Student: What surface does this nanobody cover on its target, a GGDEF domain-containing protein from Pectobacterium aroidearum?

Target sequence: MAIIDIDLFKNINDQYGHLAGDAVLKELAVLMRMSLRQEDLVARLGGEEFIILLKDISYQTAMMTIERIRKAIEQHTLEYDRQTLHFTISAGIAAYRSDLASVEDWIQLADANLYAAKRQGRNCVK

Starting nanobody: QVQLVESGGGLVQAGGSLRLSCAASGSNLEKYSVGWYRQAPGKQRELVAAILRFGSTQYADSVKGRFTLSRDNAKNTVYLQMNSLKPEDTAVYYCNVESGGDYWGQGTQVTVSS

Backbone model:
């Protein structure tokens, strides 16, 4: 699984307003869906956070897939209300392991990697 | 907006203990990852310990087994229990919340004398 979070989302809302923040969320969802297979699951976890389940792939392929999404977003320009918006994401990835006691433990591993991505400068995948 | 106030710092002899508190207002800390950072003079701010929003904890290797995080949701407060303190633990300690960006407290000074 991957947990994805919009970098500095509060700054977008503070500078451009919450409707601009909503436009960013919608554009992120579109860009993620375009880069994923039909069988891949995307769900909103919180206000600016998304979870992706990548089925039947290696960790390395999952890393490449999420990195492709990150790069697409980094290079993307969003036009909103005659304004140009740029944003980035950070992500944490955790492969399923049979020694995980629960889905919650799996989420915790991905979230720990997301926290590390943010601490290391954002706009990266860990 | 989240506002953070650290407390519990002070002067203590090596081997002693302190408990730092990070109290929040403006939002519920239960929803967020909360980190304790420290900065000694002339050094960069470093992560000491974090309690993540889904409940996992992280500790820097230099403090493992000596420092313990806890959360009191009723008081909207995160605690850092610091035991077996060493002079190298001397720093300003900062509380951090990450929520679409970083929120920092003002810091609390911890001084450990030999």
């Amino acid at each position: 699984m991957a947990i994805i979070d919009i970098d500095l989302f509060k700054n977008i809302n503070d500078q451009y307003g919450h409707l601009a923040g909503d436009a960013v969320l919608k554009e992120l969802a579109v860009l993620m869906r375009m880069s994923l297979r039909q069988e891949d699951l995307v769900a909103r976890l919180g206000g600016e956070e998304f979870i992706i389940l990548l089925k039947d792939i290696s960790y390395q392929t999952a890393m490449m897939t999420i990195e492709r999404i990150r790069k697409a977003i980094e290079q993307h320009t969003l036009e909103y209300d005659r304004q140009t918006l740029h944003f980035t994401i950070s992500a944490g990835i955790a492969a399923y392991r049979s020694d995980l006691a629960s889905v919650e433990d799996w989420i915790q591993l991905a979230d720990a990697n997301l926290y590390a991505a943010k601490r290391q400068g954002r706009n990266c995948v860990k | 907006q989240v506002q953070l106030v650290e407390s519990g710092g002070g002067l203590v002899q090596a081997g002693g203990s302190l408990r730092l508190s990070c109290a929040a207002s403006g939002s519920n800390l239960e929803k967020y990852s909360v980190g304790w950072y420290r900065q000694a003079p002339g050094k960069q701010r470093e992560l000491v310990a974090a309690i993540l929003r889904f409940g996992s904890t992280q500790y820097a290797d230099s403090v493992k087994g000596r420092f313990t995080l806890s959360r009191d949701n009723a008081k909207n407060t995160v605690y850092l229990q610091m035991n077996s303190l060493k002079p190298e633990d001397t720093a300003v300690y900062y509380c951090n919340v990450e929520s679409g960006g970083d929120y920092w407290g003002q810091g609390t000074q911890v001084t450990v004398s030999s």

Tutor: It covers a helical stretch from target I107 to R119, along with nearby strand and loop residues and the region around F9 and K10. Numbering runs sequentially along each chain, without an antibody scheme. All structures and binding effects here are computed, not measured.

Student: The first round is S56A in CDR2, where the serine only grazes target Q108. What happens?

Tutor: Predicted binding is essentially unchanged. Alanine grazes Q108 too, so the hydroxyl seems to matter little. The starting sequence remains the working design.

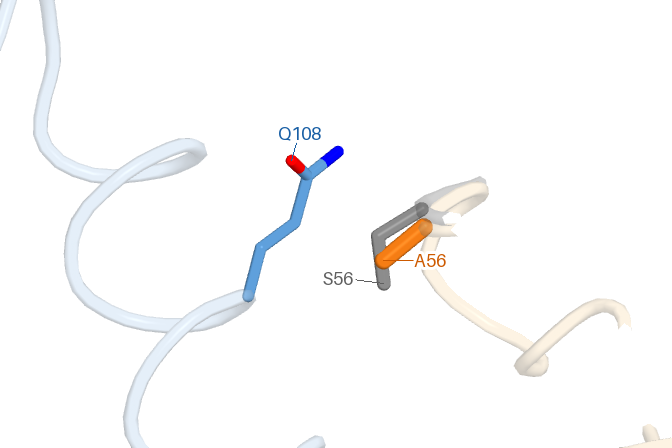
S56A beside target Q108, with the old side chain gray, the new one orange and target residues blue. Throughout, dashed lines are the polar contacts of just the one model drawn; some don't hold up in repeat predictions, and the text doesn't count them.

Student: What about S33Y in CDR1? That serine rests against target Y115.

Tutor: It ranks better and joins the working design. Tyrosine packs against target D111, Y115 and K118 and hydrogen-bonds to D111, although binder R53 stops packing on D111. The ring probably covers helix surface that serine cannot reach.

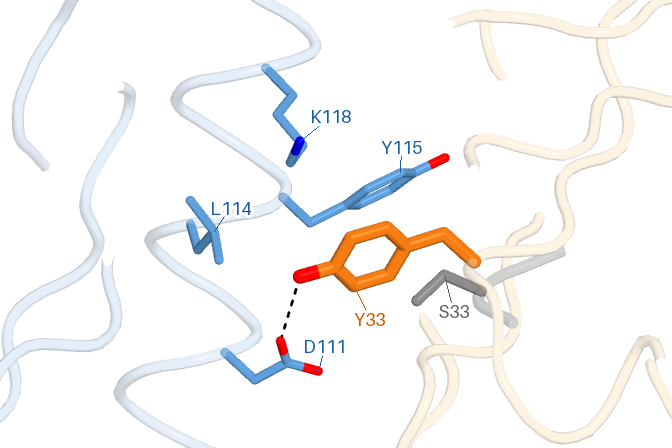
S33Y with target D111, L114, Y115 and K118.

Student: In CDR3, D102 forms a salt bridge with target R122. How does D102Y fare?

Tutor: Predicted affinity is lower. Tyrosine merely brushes target K118, R119 and R122, and binder Y37 loses its hydrogen bond to target Y115. An acid likely suits this basic patch better, so D102 stays.

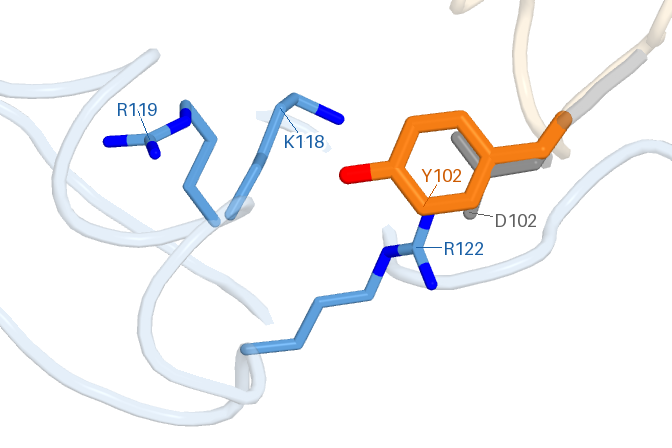
D102Y with target K118, R119 and R122.

Student: Its neighbor Y103 lies against target K10. And Y103I?

Tutor: The ranking hardly moves. Isoleucine makes no lasting contact with the target, suggesting that the ring's packing contributes little. The working design keeps Y103.

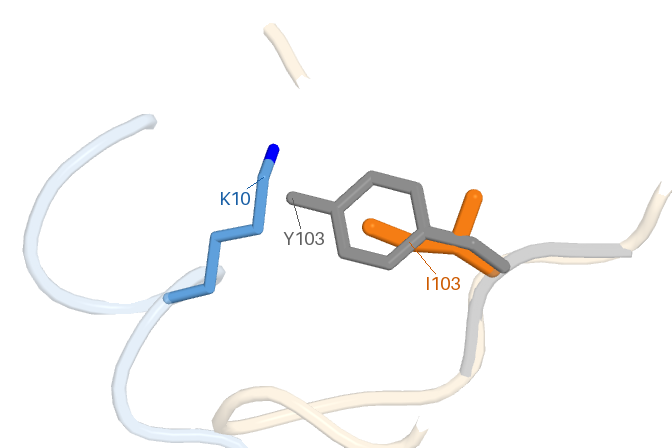
Y103I near target K10.

Student: Y33R replaces the tyrosine that hydrogen-bonds to target D111 and packs along the helix. What is the result?

Tutor: Predicted binding is about the same, and Y33 stays. Arginine packs on Y115 and forms salt bridges with target D5, E49 and D111. However, it sits near the like charge of K118, and binder R53 loses its own bridge to D111. The gains and losses may cancel.

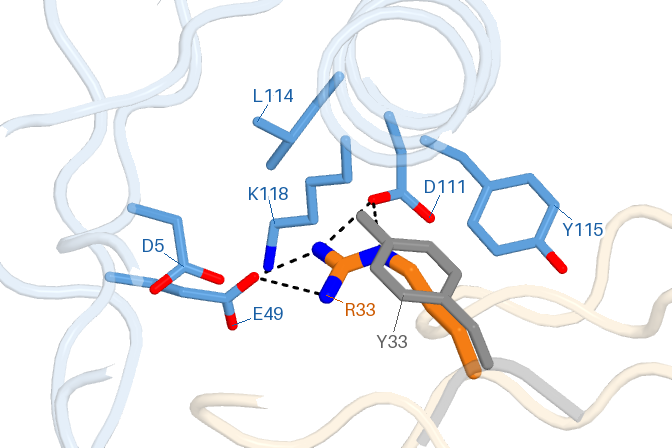
Y33R with target D5, E49, D111, L114, Y115 and K118.

Student: A50 in CDR2 touches target Y115. What does A50G do?

Tutor: It is computed to be unfavorable. Glycine has no stable contact there, and new packing between binder F54 and target Q108 does not compensate. The alanine methyl probably fills a small space against the Y115 ring, and it is retained.

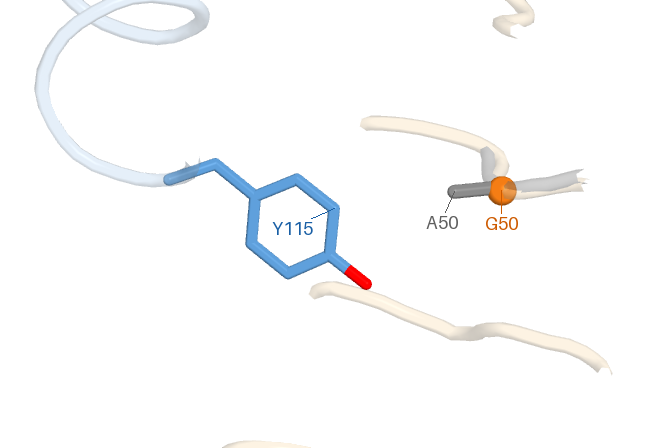
A50G beside target Y115.

Student: L52, also in CDR2, packs against target A112 and Y115. How about L52N?

Tutor: It ranks far worse and is dropped. No reliable bound arrangement emerges, so there are no new contacts to interpret. A polar amide plausibly makes a poor substitute for leucine on this nonpolar spot.

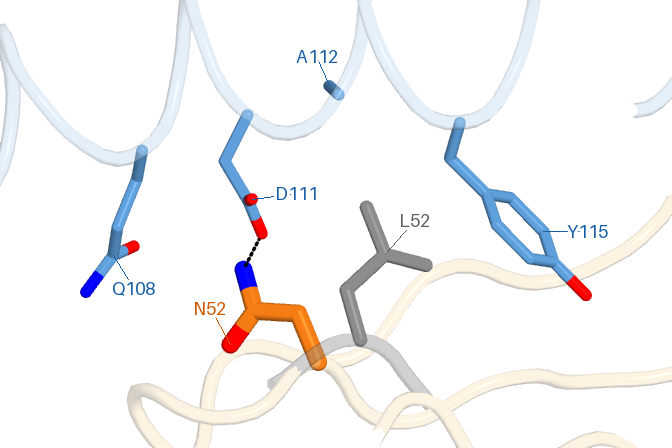
L52N with target Q108, D111, A112 and Y115.

Student: G100 in CDR3 hydrogen-bonds through its backbone to target E48 and to the backbones of F9 and K10. What comes of G100R?

Tutor: Predicted binding is weaker, so glycine stays. Arginine packs on K10 and E48 and forms a salt bridge with E48, but of the original backbone bonds only that to F9 survives. A side chain may disturb the loop's close approach more than the charge pairing repays.

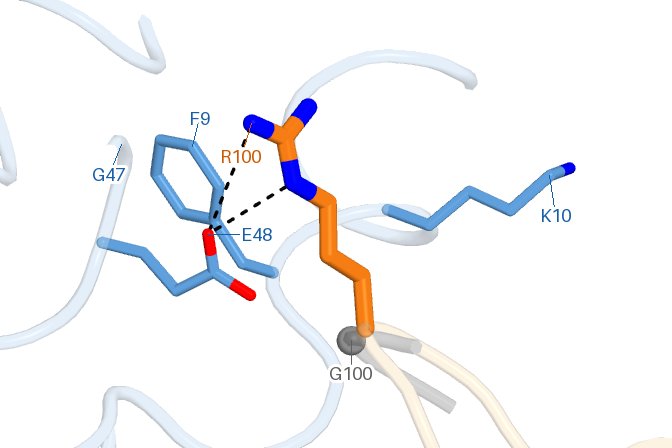
G100R with target F9, K10, G47 and E48.

Student: Back to Y33, which lies against target D111, Y115 and K118. What does Y33K give?

Tutor: Predicted binding is greatly reduced, and Y33 remains. The complex cannot be modelled with confidence. Since arginine is tolerated, positive charge alone cannot be the explanation. Lysine may lack the flat, hydrogen-bonding group that tyrosine and arginine share, but that is conjecture.

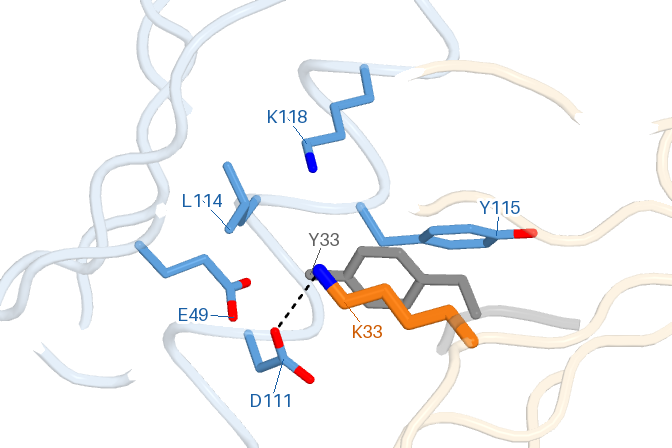
Y33K with target E49, D111, L114, Y115 and K118.

Student: R53 in CDR2 packs on target E49 and forms salt bridges with E49 and D111. What happens with R53F?

Tutor: It ranks about level, so R53 is kept. Phenylalanine still packs on E49, and its backbone hydrogen-bonds to D111. Binder L52 and F54 also gain contacts with D111, and F54 reaches target I3. These may offset the missing salt bridges.

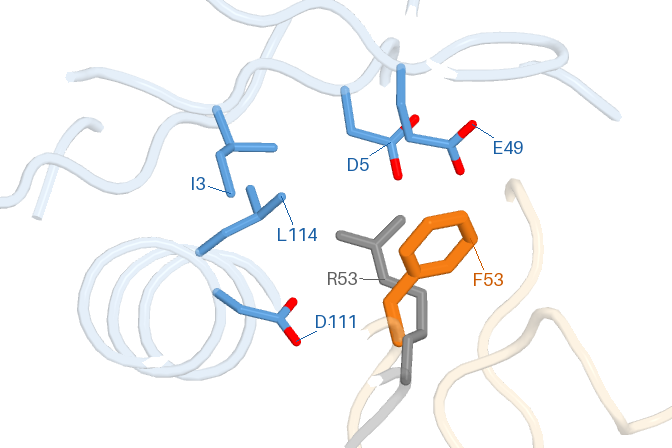
R53F with target I3, D5, E49, D111 and L114.

Student: G101 in CDR3 makes only glancing contact with target L8 and R122. And G101K?

Tutor: Predicted affinity is virtually unchanged. Lysine lies against target K10, so there appears to be room for a side chain, though this one brings no evident benefit. It is not carried forward.

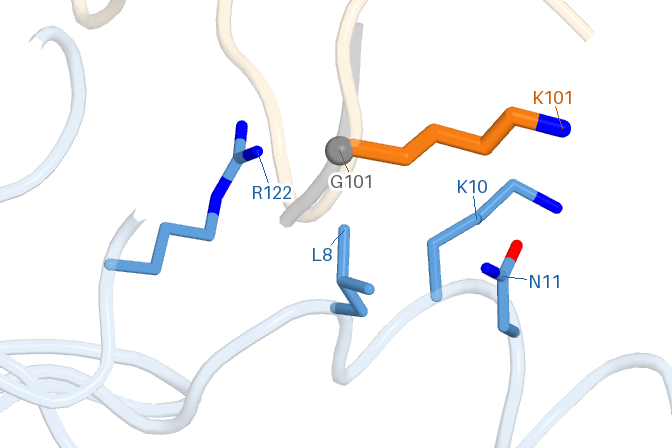
G101K with target L8, K10, N11 and R122.

Student: How does L52W fare, replacing the leucine on target A112 and Y115?

Tutor: Predicted binding is much weaker, with no trustworthy placement of the nanobody. Tryptophan may simply be too bulky. Taken with asparagine, it suggests that the site needs both nonpolar character and the right size. L52 stays.

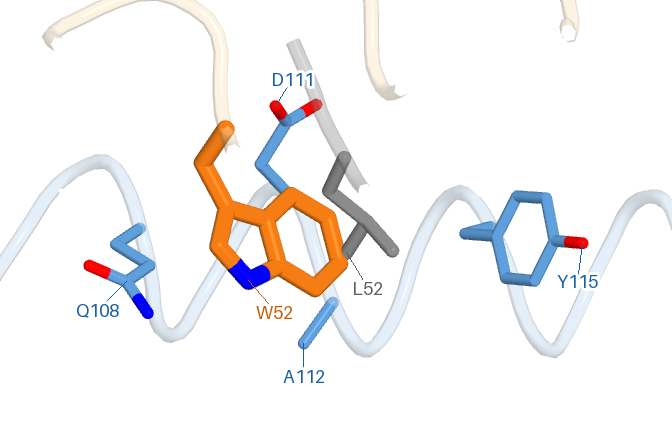
L52W with target Q108, D111, A112 and Y115.

Student: G100A adds a methyl to the glycine whose backbone bonds to target F9, K10 and E48. What follows?

Tutor: The mutation ranks worse and is set aside. Alanine packs on F9 and K10, keeps the backbone bonds to them and adds one to target L8, yet loses the bond to E48. Arginine loses that bond too, so it may matter, or the loop may need a conformation that glycine adopts more easily.

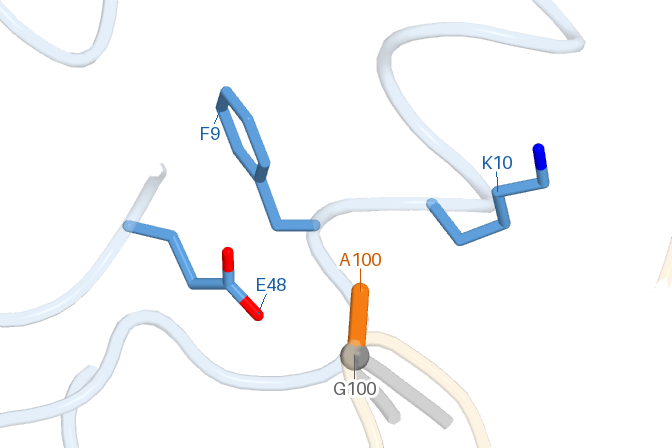
G100A with target F9, K10 and E48.

Student: S99 in CDR3 scarcely reaches target K10 and E48. What about S99K?

Tutor: Predicted binding is improved, and K99 enters the working design alongside Y33. Lysine is just as marginally in touch with K10 and E48, so the contacts do not explain the gain.

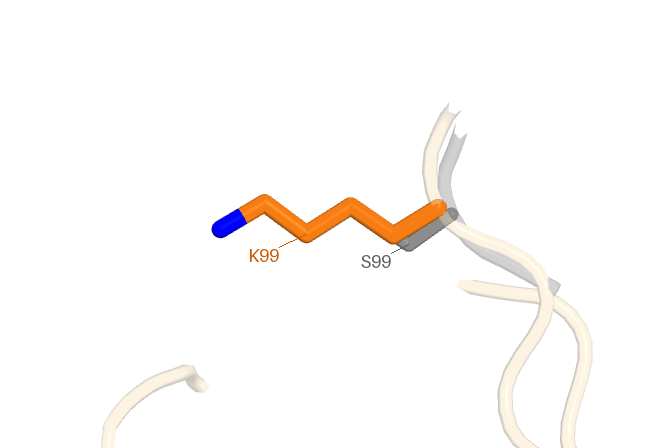
S99K, with no target residue close enough to be drawn.

Student: F54 in CDR2 packs on target I107 and D111, and its backbone hydrogen-bonds to Q108. What does F54Y do?

Tutor: It is computed to be favorable and is carried forward. Tyrosine preserves those contacts and adds a hydrogen bond to target E49. The likely advantage is a hydroxyl that reaches an acidic partner without sacrificing ring packing.

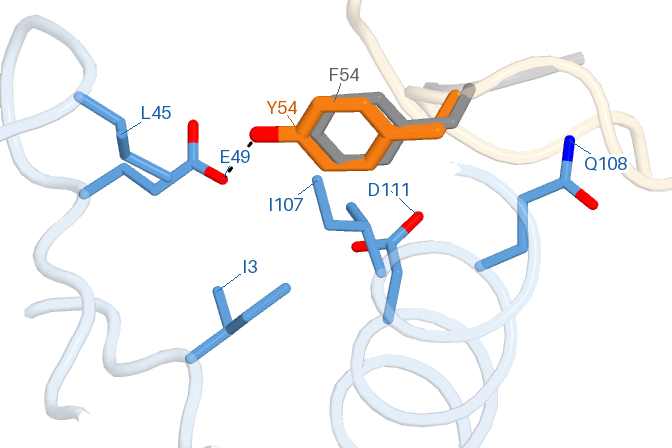
F54Y with target I3, L45, E49, I107, Q108 and D111.

Student: And Y33D, in place of the ring that packs along the helix and hydrogen-bonds to target D111?

Tutor: Predicted affinity is lower, so tyrosine is retained. Aspartate still touches Y115 but brings negative charge close to D111. Binder R53 also loses a salt bridge with target D5 and a backbone bond to D111. Repulsion and shorter reach probably both contribute.

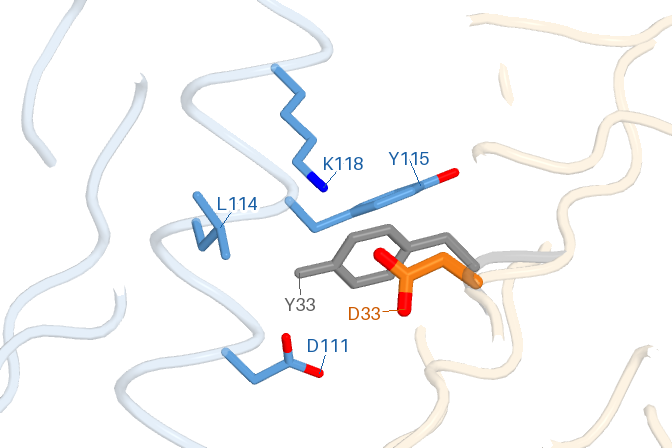
Y33D with target D111, L114, Y115 and K118.

Student: What about A50Y, where the alanine sits against target Y115?

Tutor: It ranks far worse, and A50 stays. Tyrosine still packs on Y115, so the contacts alone do not account for the drop. Crowding is plausible: with glycine also unfavorable, the space seems to suit a small side chain.

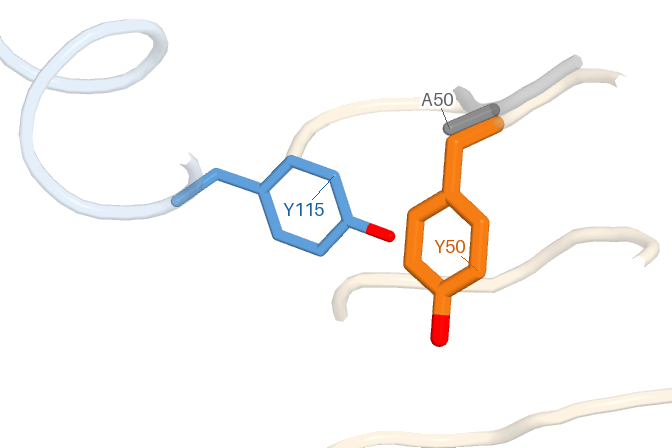
A50Y beside target Y115.

Student: Which design comes out best overall?

Tutor: The one carrying S33Y/F54Y/S99K. It ranks far better than the start, and its interface is modelled with confidence.

Final nanobody: QVQLVESGGGLVQAGGSLRLSCAASGSNLEKYYVGWYRQAPGKQRELVAAILRYGSTQYADSVKGRFTLSRDNAKNTVYLQMNSLKPEDTAVYYCNVEKGGDYWGQGTQVTVSS

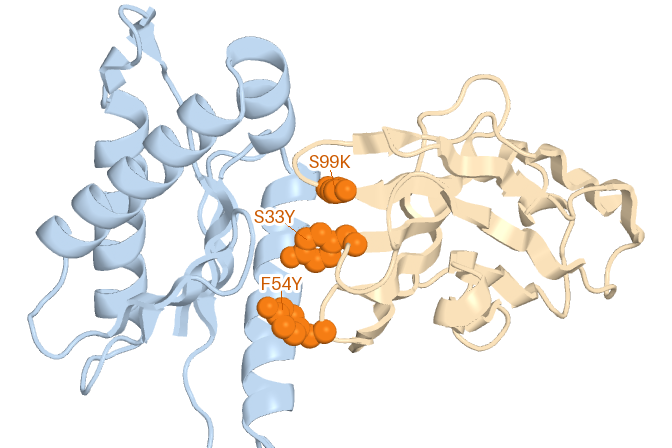
The final complex, with the target pale blue, the binder pale orange and side chains that differ from the start shown as orange spheres.

Student: So what does this target want from a binder?

Tutor: The predictions favor a close fit around target Y115, with a small alanine at binder position 50 and a medium-sized nonpolar leucine at 52. Framework Y37 also hydrogen-bonds to Y115, though no round tests it. At 33 and 54 they favor tyrosines, which combine packing with hydrogen bonds to target D111 and E49, respectively. Arginine does about as well at 33.

In CDR3, they favor glycine at 100, where the backbone meets target F9, K10 and E48, and aspartate at 102, facing target R122. Lysine is preferred to serine at 99 for unclear reasons. Positions 53, 56, 101 and 103 each tolerate the substitution tried.

The changes to avoid, by these predictions, are glycine or a large ring at 50, a polar or oversized residue at 52, lysine or aspartate at 33, a side chain at 100, and trading the acid at 102 for tyrosine.